# Antibody Fv variants against a HIT domain-containing protein

Target sequence: MFEHLNSILPVNRLYETSLLLAFYHPKPVYPIHILIVPKKAIRDLARLADQPDLYRSELMEDVLRCVREMVFRMNLEKLGYRLIVNGGSYQEVGELHFHLVSGEHSPK

Starting Fv, numbered sequentially along each chain: VH: QITLKESGPTLVKPTQTLTLTCTVSGFSLTDYAVNWIRQPPGKALEWLGVILAPGVTHYNAAFMSRLTITKDNSKNQVVLTMNNMDPVDTATYYCAREGSGSVAFYGEYWGQGTLVTVSS VL: DIQMTQSPSSLSASVGDRVTITCKASQDISDKLAWYQQKPGKAPKLLIYDASSRATGVPDRFSGSGYGTDFTFTISSLQPEDIATYFCQQDYTIFATFGQGTKLEIK

Folding the sequences together gives this model.
Amino acid sequence: MFEHLNSILPVNRLYETSLLLAFYHPKPVYPIHILIVPKKAIRDLARLADQPDLYRSELMEDVLRCVREMVFRMNLEKLGYRLIVNGGSYQEVGELHFHLVSGEHSPK
Amino acid sequence: QITLKESGPTLVKPTQTLTLTCTVSGFSLTDYAVNWIRQPPGKALEWLGVILAPGVTHYNAAFMSRLTITKDNSKNQVVLTMNNMDPVDTATYYCAREGSGSVAFYGEYWGQGTLVTVSS
Amino acid sequence: DIQMTQSPSSLSASVGDRVTITCKASQDISDKLAWYQQKPGKAPKLLIYDASSRATGVPDRFSGSGYGTDFTFTISSLQPEDIATYFCQQDYTIFATFGQGTKLEIK
Repeated sequence: MFEHLNSILPVNRLYETSLLLAFYHPKPVYPIHILIVPKKAIRDLARLADQPDLYRSELMEDVLRCVREMVFRMNLEKLGYRLIVNGGSYQEVGELHFHLVSGEHSPK
Repeated sequence: QITLKESGPTLVKPTQTLTLTCTVSGFSLTDYAVNWIRQPPGKALEWLGVILAPGVTHYNAAFMSRLTITKDNSKNQVVLTMNNMDPVDTATYYCAREGSGSVAFYGEYWGQGTLVTVSS
Repeated sequence: DIQMTQSPSSLSASVGDRVTITCKASQDISDKLAWYQQKPGKAPKLLIYDASSRATGVPDRFSGSGYGTDFTFTISSLQPEDIATYFCQQDYTIFATFGQGTKLEIK
């Protein structure tokens, strides 16, 4: 699903590097709900540990910089935030992605 | 084609409330942040505030007691309301859409601006 | 609040000259600095973002550099159409602030 992000761009790209893309969740369940997605299709967090050392370190550095930038730009220190990565039975999409969220969860 | 256009009164008396409307085209307000910036004649640009795509607002502290930014996503309108206008508030007022990708969070598209004069 | 101080406030130069404008931030803003060009009666136009990257369609003669608090904007060979006021802007926070501007004139 996410592996073609370089050829199918979301409307607003909030953060972008050669390895990573961040954008608003299309069906948000939080007032602020951002997807942070590697441009390479990686099955899950555990499989990220199996990637070449340089790729893994650069990707995780990009994730941290993305989170920092979003936290500053959206004043999330004051509002509160969570960075979520779902694994195993909690993972609904078979490609690694992170959720940066703020505010009350609203199911559906 | 992405456009922004500011509209509203060009003359306001001191103490009155200014209401400006930014009408946008070529993009959805559910996807992009819109900023308000003003420029007094011959002076620097002053950032007033922003309304983010999900509706969260942030204001310049110097103006936050008298400034409100709202939007109507279905009407493609972002509205600036500024209370208690004073002659020092005379300026050209711009709305600007933030960019995407490498230019995210920078003012990529600007309206033409509207001059608001505050005078008796 | 992050203060942006530009210098000089005005500058006069000849066609073909190298022009340098500086901008100093009151605190570390990383590389989150933009340069805009504003011609009389017009809205600002983004030229440089992230301190050193040119926006789409901006000629090669425009460049920027810097990190932290001290930033430089350069026009390598001034052209007649470059008459404008140039502003820096920090974008490190959503509370954007602008430099006071540098008015550039041709001799």

All structures and binding effects described here were computed, and none was measured.

## The heavy and light CDR loops

The first variant carried heavy G101D, in CDR-H3. The starting design had no reliable placement on the target, so its contacts were unknown. The variant was predicted to be a weaker binder, and the start remained the working design. Its placement was also uncertain, leaving the loss unexplained.

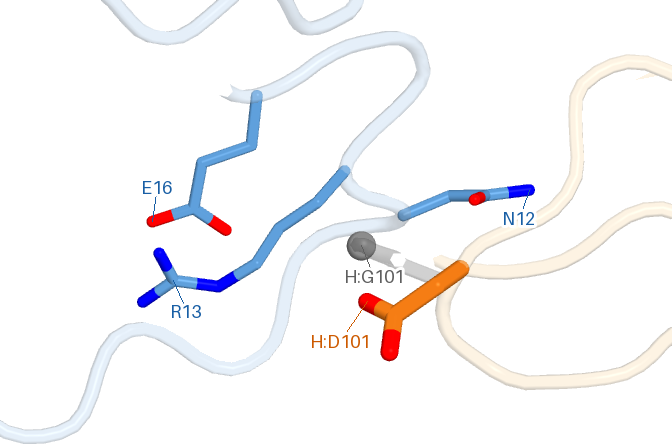
Heavy G101D near target N12, R13 and E16, with the old side chain in gray, the new one in orange and target residues in blue. Throughout, dashed lines are the polar contacts of just the one model drawn; only those that persist from model to model count as bonds in the text.

Heavy P54W replaced a CDR-H2 proline with a large aromatic residue. Engagement with the target was predicted to be impaired, and the change was dropped. No contacts could be assigned, but the loop may have needed proline's rigidity or small size.

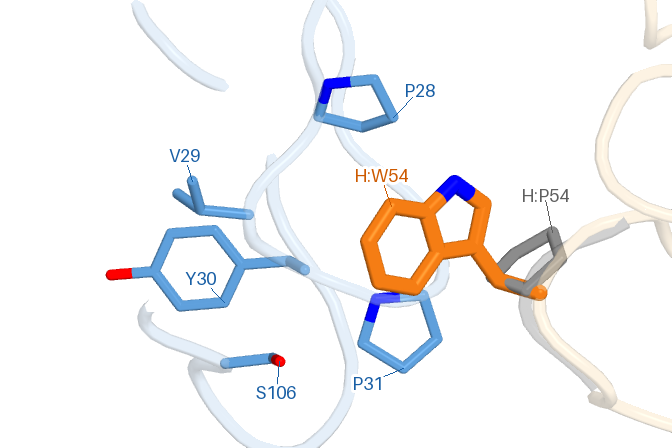
Heavy P54W near target P28, V29, Y30 and P31, with the old binder laid onto the new pose.

Heavy P54H was paired with heavy S100N, in CDR-H3. Weaker binding was computed, and neither change was kept. The pose stayed unresolved. A preference for proline would fit again, although either change could have been responsible.

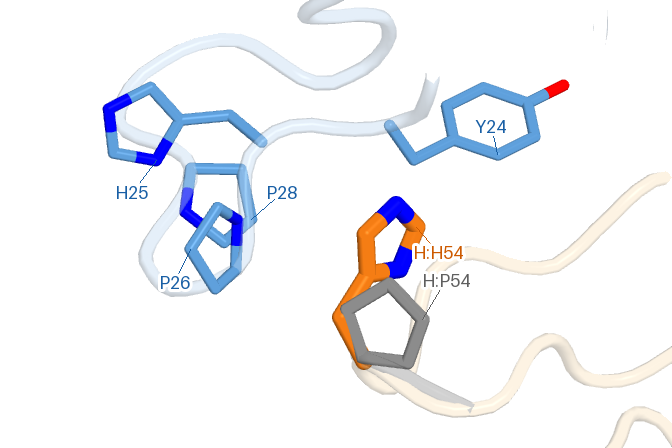
Heavy P54H near target Y24, H25, P26 and P28, with the old binder laid onto the new pose.

Heavy S100W added bulk to CDR-H3, while light K32R kept a positive charge in CDR-L1. Predicted recognition of the target was poorer than in the working design, which stood unchanged. There was no dependable pose to show why.

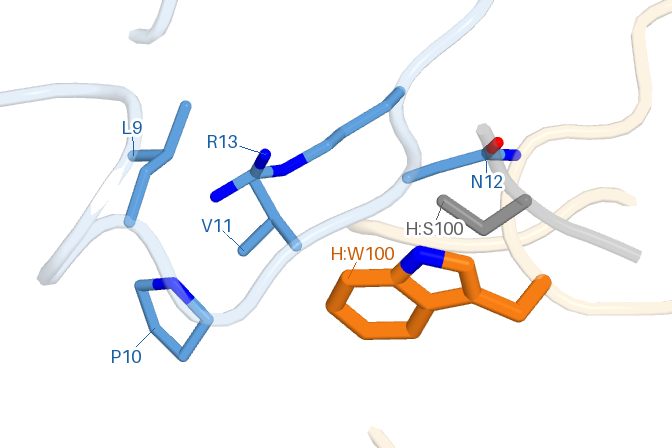
Heavy S100W beside target residues L9 to R13.

Heavy Y32S exchanged a CDR-H1 tyrosine for a small polar residue. The modelled binder held the target less firmly, so tyrosine stayed. The ring may have offered useful contact surface, though neither pose was certain enough to confirm this.

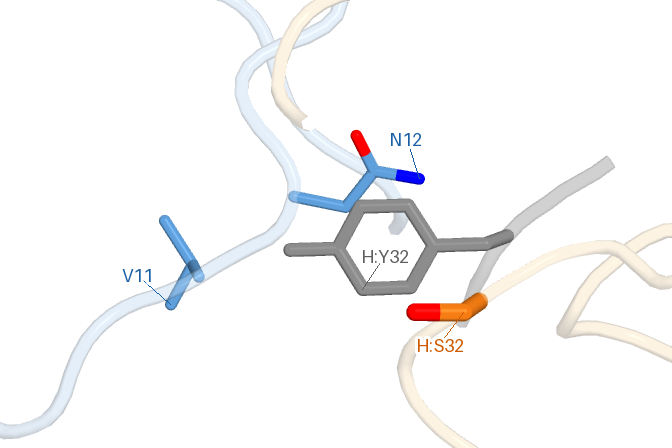
Heavy Y32S beside target V11 and N12.

Heavy V56L lengthened an aliphatic side chain in CDR-H2, and light I94V shortened one in CDR-L3. In simulations of the complex, this variant was predicted to bind more favorably, and it became the working design. A credible pose emerged, with heavy L56 against target I32 and light V94 against target R73. A better steric fit was plausible, but this variant could not show which change supplied it.

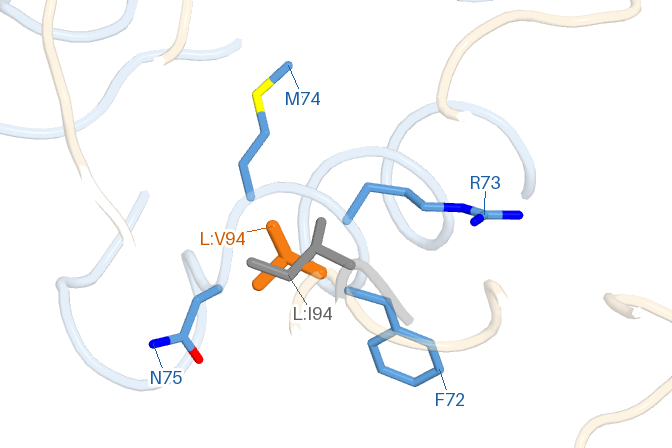
Light I94V beside target F72, R73, M74 and N75.

## The target loop from V11 to R13

Heavy Y32S was next combined with heavy G99N. In the working design, heavy Y32 hydrogen-bonded to the backbone of target V11 and lay against V11 and N12, while heavy G99 only grazed target N12. The variant was predicted to be a far weaker binder and was discarded. It had no reliable pose. Removing the tyrosine's contacts probably contributed, since that change had also been unfavorable alone.

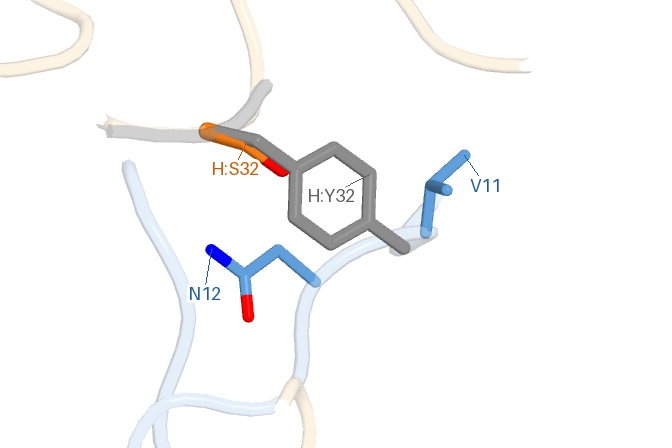
Heavy Y32S near target V11 and N12, with the variant laid onto the earlier design's pose.

Heavy S100R came with light Y92V. The serine had hydrogen-bonded to the backbone of target R13, and the tyrosine had hydrogen-bonded to target R68 and rested on F72. Engagement was predicted to be severely impaired, and both changes were dropped. The Fv could no longer be placed with confidence, perhaps because hydrogen bonds at two separate patches were disturbed together.

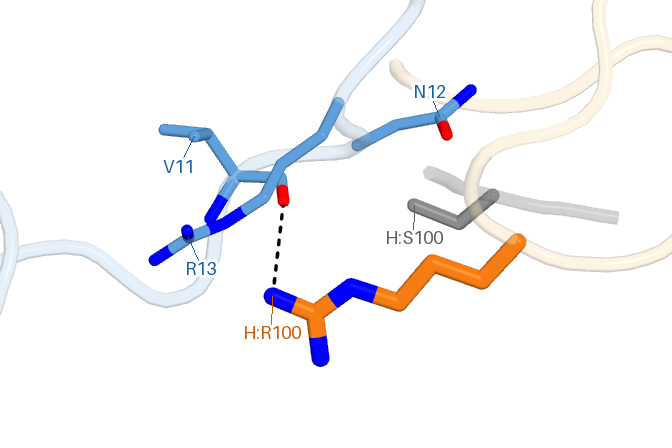
Heavy S100R beside target V11, N12 and R13.

Heavy D31Y replaced a CDR-H1 aspartate that touched target V11 and hydrogen-bonded through its own backbone to target N12. Weaker binding was computed, so aspartate was retained. The pose became uncertain. A backbone bond can survive substitution in principle, so the added bulk or lost charge may have been the cause.

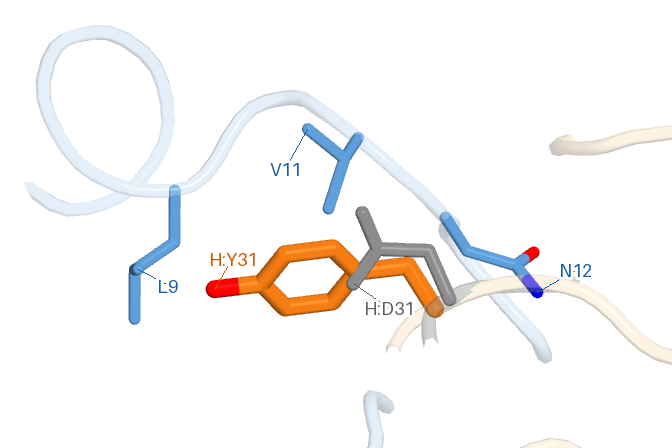
Heavy D31Y beside target L9, V11 and N12.

## The target strands at Y24 and I32

Heavy A33Q extended a CDR-H1 alanine that had no consistent target contact. Predicted recognition improved, and the change entered the working design. The glutamine just reached target Y24. Its length may have helped span a gap, although so faint a contact did not fully explain the gain.

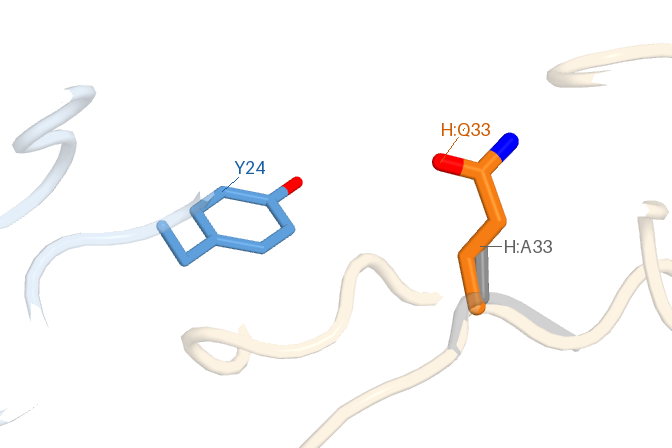
Heavy A33Q beside target Y24.

Heavy L56V restored the starting residue where leucine had contacted target I32 and L79. The modelled binder held the target more firmly, and valine was carried forward. It kept only the I32 contact, suggesting that fit mattered more here than extra hydrophobic reach. The result also pointed to light I94V as the useful half of the earlier pair, though heavy Q33 had been added since.

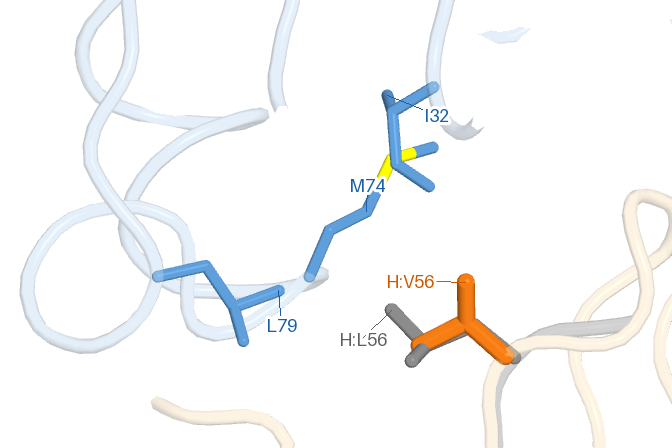
Heavy L56V among target I32, M74 and L79.

## The target helix at R68 and R73

Heavy S100F was combined with light D91Q. The serine had bonded to the backbone of target R13, while the CDR-L3 aspartate had lain against target R73, forming a salt bridge and a backbone hydrogen bond. The variant was predicted to bind far less favorably, and it was set aside. Heavy F100 merely brushed target V11, and light Q91 kept only the backbone bond. Heavy D31 and Y32 also lost their hold on target V11. Either the missing hydroxyl or the missing charge could have loosened the interface.

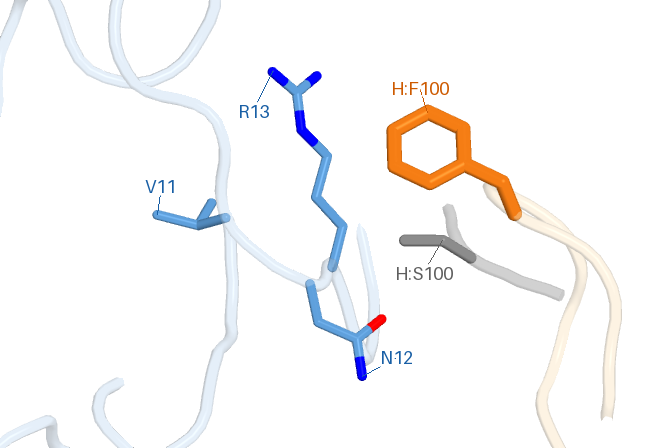
Heavy S100F beside target V11, N12 and R13.

Light Y92D replaced the tyrosine that hydrogen-bonded to target R68 and leaned on F72. This variant was predicted to be a stronger binder and became the working design. The aspartate formed a salt bridge with target R68, which apparently outweighed the lost aromatic contact. The valine tried here earlier could offer neither a charge nor a side-chain hydrogen bond.

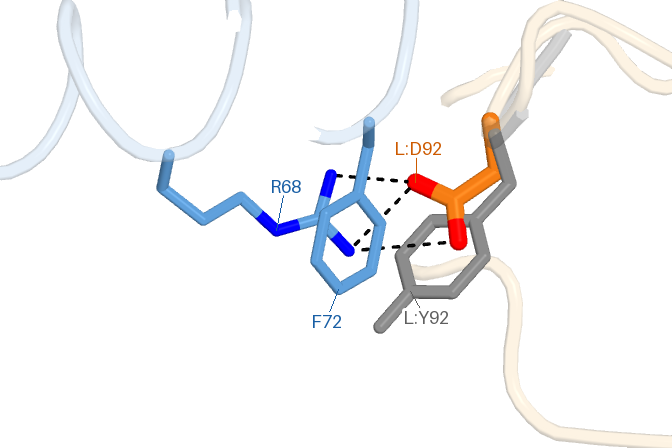
Light Y92D beside target R68 and F72.

Light D91S removed the carboxylate that paired with target R73. Much weaker binding was computed, and aspartate stayed. Serine preserved the backbone hydrogen bond but not the salt bridge. Heavy V103 gained contacts with target M70, R73 and M74, yet heavy S100 and G101 lost their bonds to target R13, and heavy Y32 no longer lay against target V11. The charge pair therefore seemed to help position the whole Fv, consistent with the variant carrying light Q91.

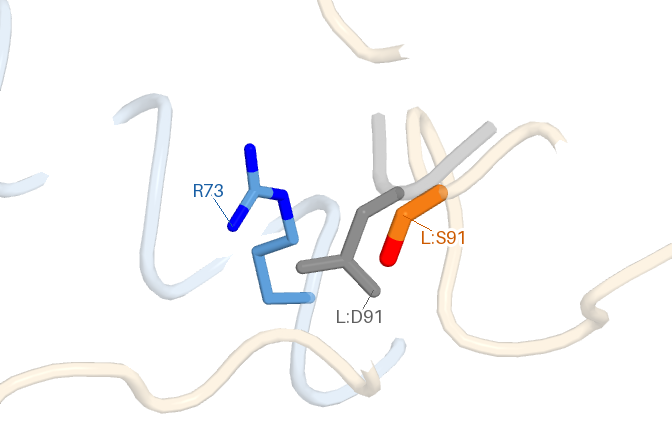
Light D91S beside target R73.

Heavy Y106D put an acid in place of a CDR-H3 tyrosine that hydrogen-bonded to target R73. Predicted recognition was far poorer, and the change was rejected. The aspartate made no lasting contact, probably because it was too short to reach the arginine. Heavy A104 also lost its contacts with target L14 and R73, and heavy S100 lost its bond to target R13.

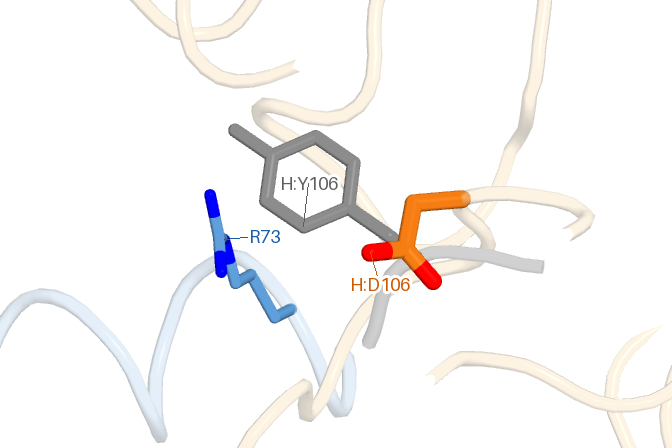
Heavy Y106D beside target R73.

## The heavy-chain face around Y32

Heavy Y32A and heavy S100Y changed two side chains that hydrogen-bonded to the target backbone, at V11 and R13 respectively. The modelled binder held the target much less firmly, and the working design was unchanged. No trustworthy pose remained. Adding a ring at heavy 100 apparently could not make up for removing one at heavy 32, though their separate effects were unknown.

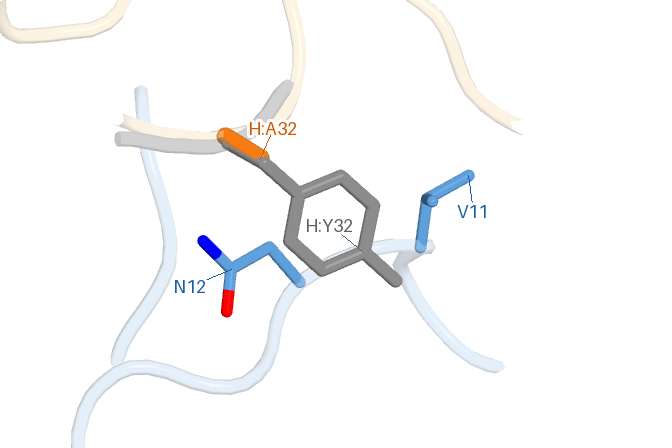
Heavy Y32A near target V11 and N12, with the variant laid onto the earlier design's pose.

Heavy Y32I and heavy Q33L made adjacent positions aliphatic. The tyrosine had engaged target V11 and N12, and the glutamine by now lay against target Y24 and hydrogen-bonded to it. In simulations, this variant was predicted to bind far less favorably, and it was not kept. Its placement was uncertain. Neither new side chain could form a hydrogen bond, which may explain the loss without singling out either change.

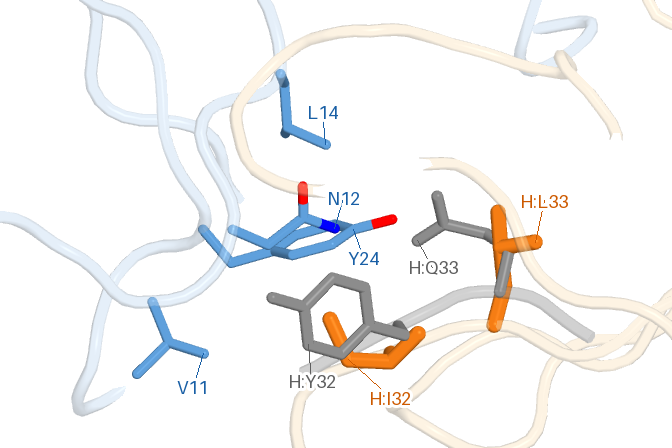
Heavy Y32I and Q33L near target V11, N12, L14 and Y24, with the variant laid onto the earlier design's pose.

## The interface as a whole

The best design differed from the start by heavy A33Q, light Y92D and light I94V. It was predicted to bind far better than the start, with moderate confidence in the modelled interface.

Its sequence: VH: QITLKESGPTLVKPTQTLTLTCTVSGFSLTDYQVNWIRQPPGKALEWLGVILAPGVTHYNAAFMSRLTITKDNSKNQVVLTMNNMDPVDTATYYCAREGSGSVAFYGEYWGQGTLVTVSS VL: DIQMTQSPSSLSASVGDRVTITCKASQDISDKLAWYQQKPGKAPKLLIYDASSRATGVPDRFSGSGYGTDFTFTISSLQPEDIATYFCQQDDTVFATFGQGTKLEIK

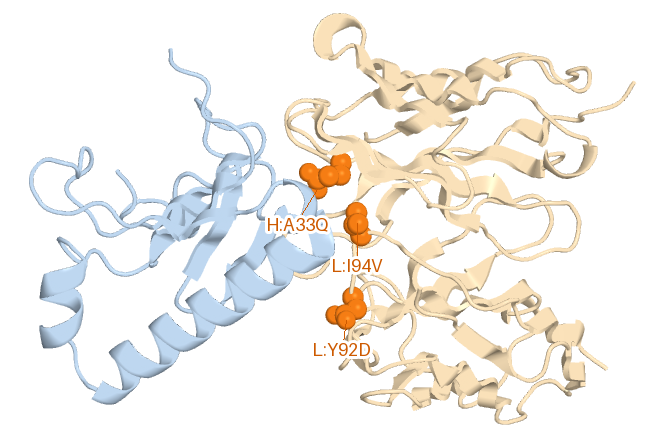
The final complex, with the target in pale blue, the binder in pale orange and side chains that differ from the start as orange spheres.

At the target helix, the predictions favored acids at light 91 and 92, paired with target R73 and R68 respectively. They also favored the long, hydrogen-bonding heavy Y106 and probably the compact light V94, both against target R73. Light K32 added a salt bridge to target E69. Heavy F105, which was never varied, supplied an aromatic surface against target L14, M70, R73 and M74.

Along the target's V11 to R13 loop, the favored arrangement kept heavy D31, Y32, S100 and G101, with the tyrosine and serine hydroxyls bonding to the target backbone. Heavy S100 was only ever changed alongside another residue, so its role was less certain. At the strands, the predictions preferred polar heavy Q33 and rigid heavy P54 against target Y24, and valine over leucine at heavy 56 against target I32.

The predictions argued against neutralizing light 91, removing the heavy 32 ring, adding bulk at heavy 31, 54 or possibly 100, and placing aspartate at heavy 101 or 106. Negative charge appeared to help where it could reach a target arginine without disturbing the surrounding hydrogen bonds.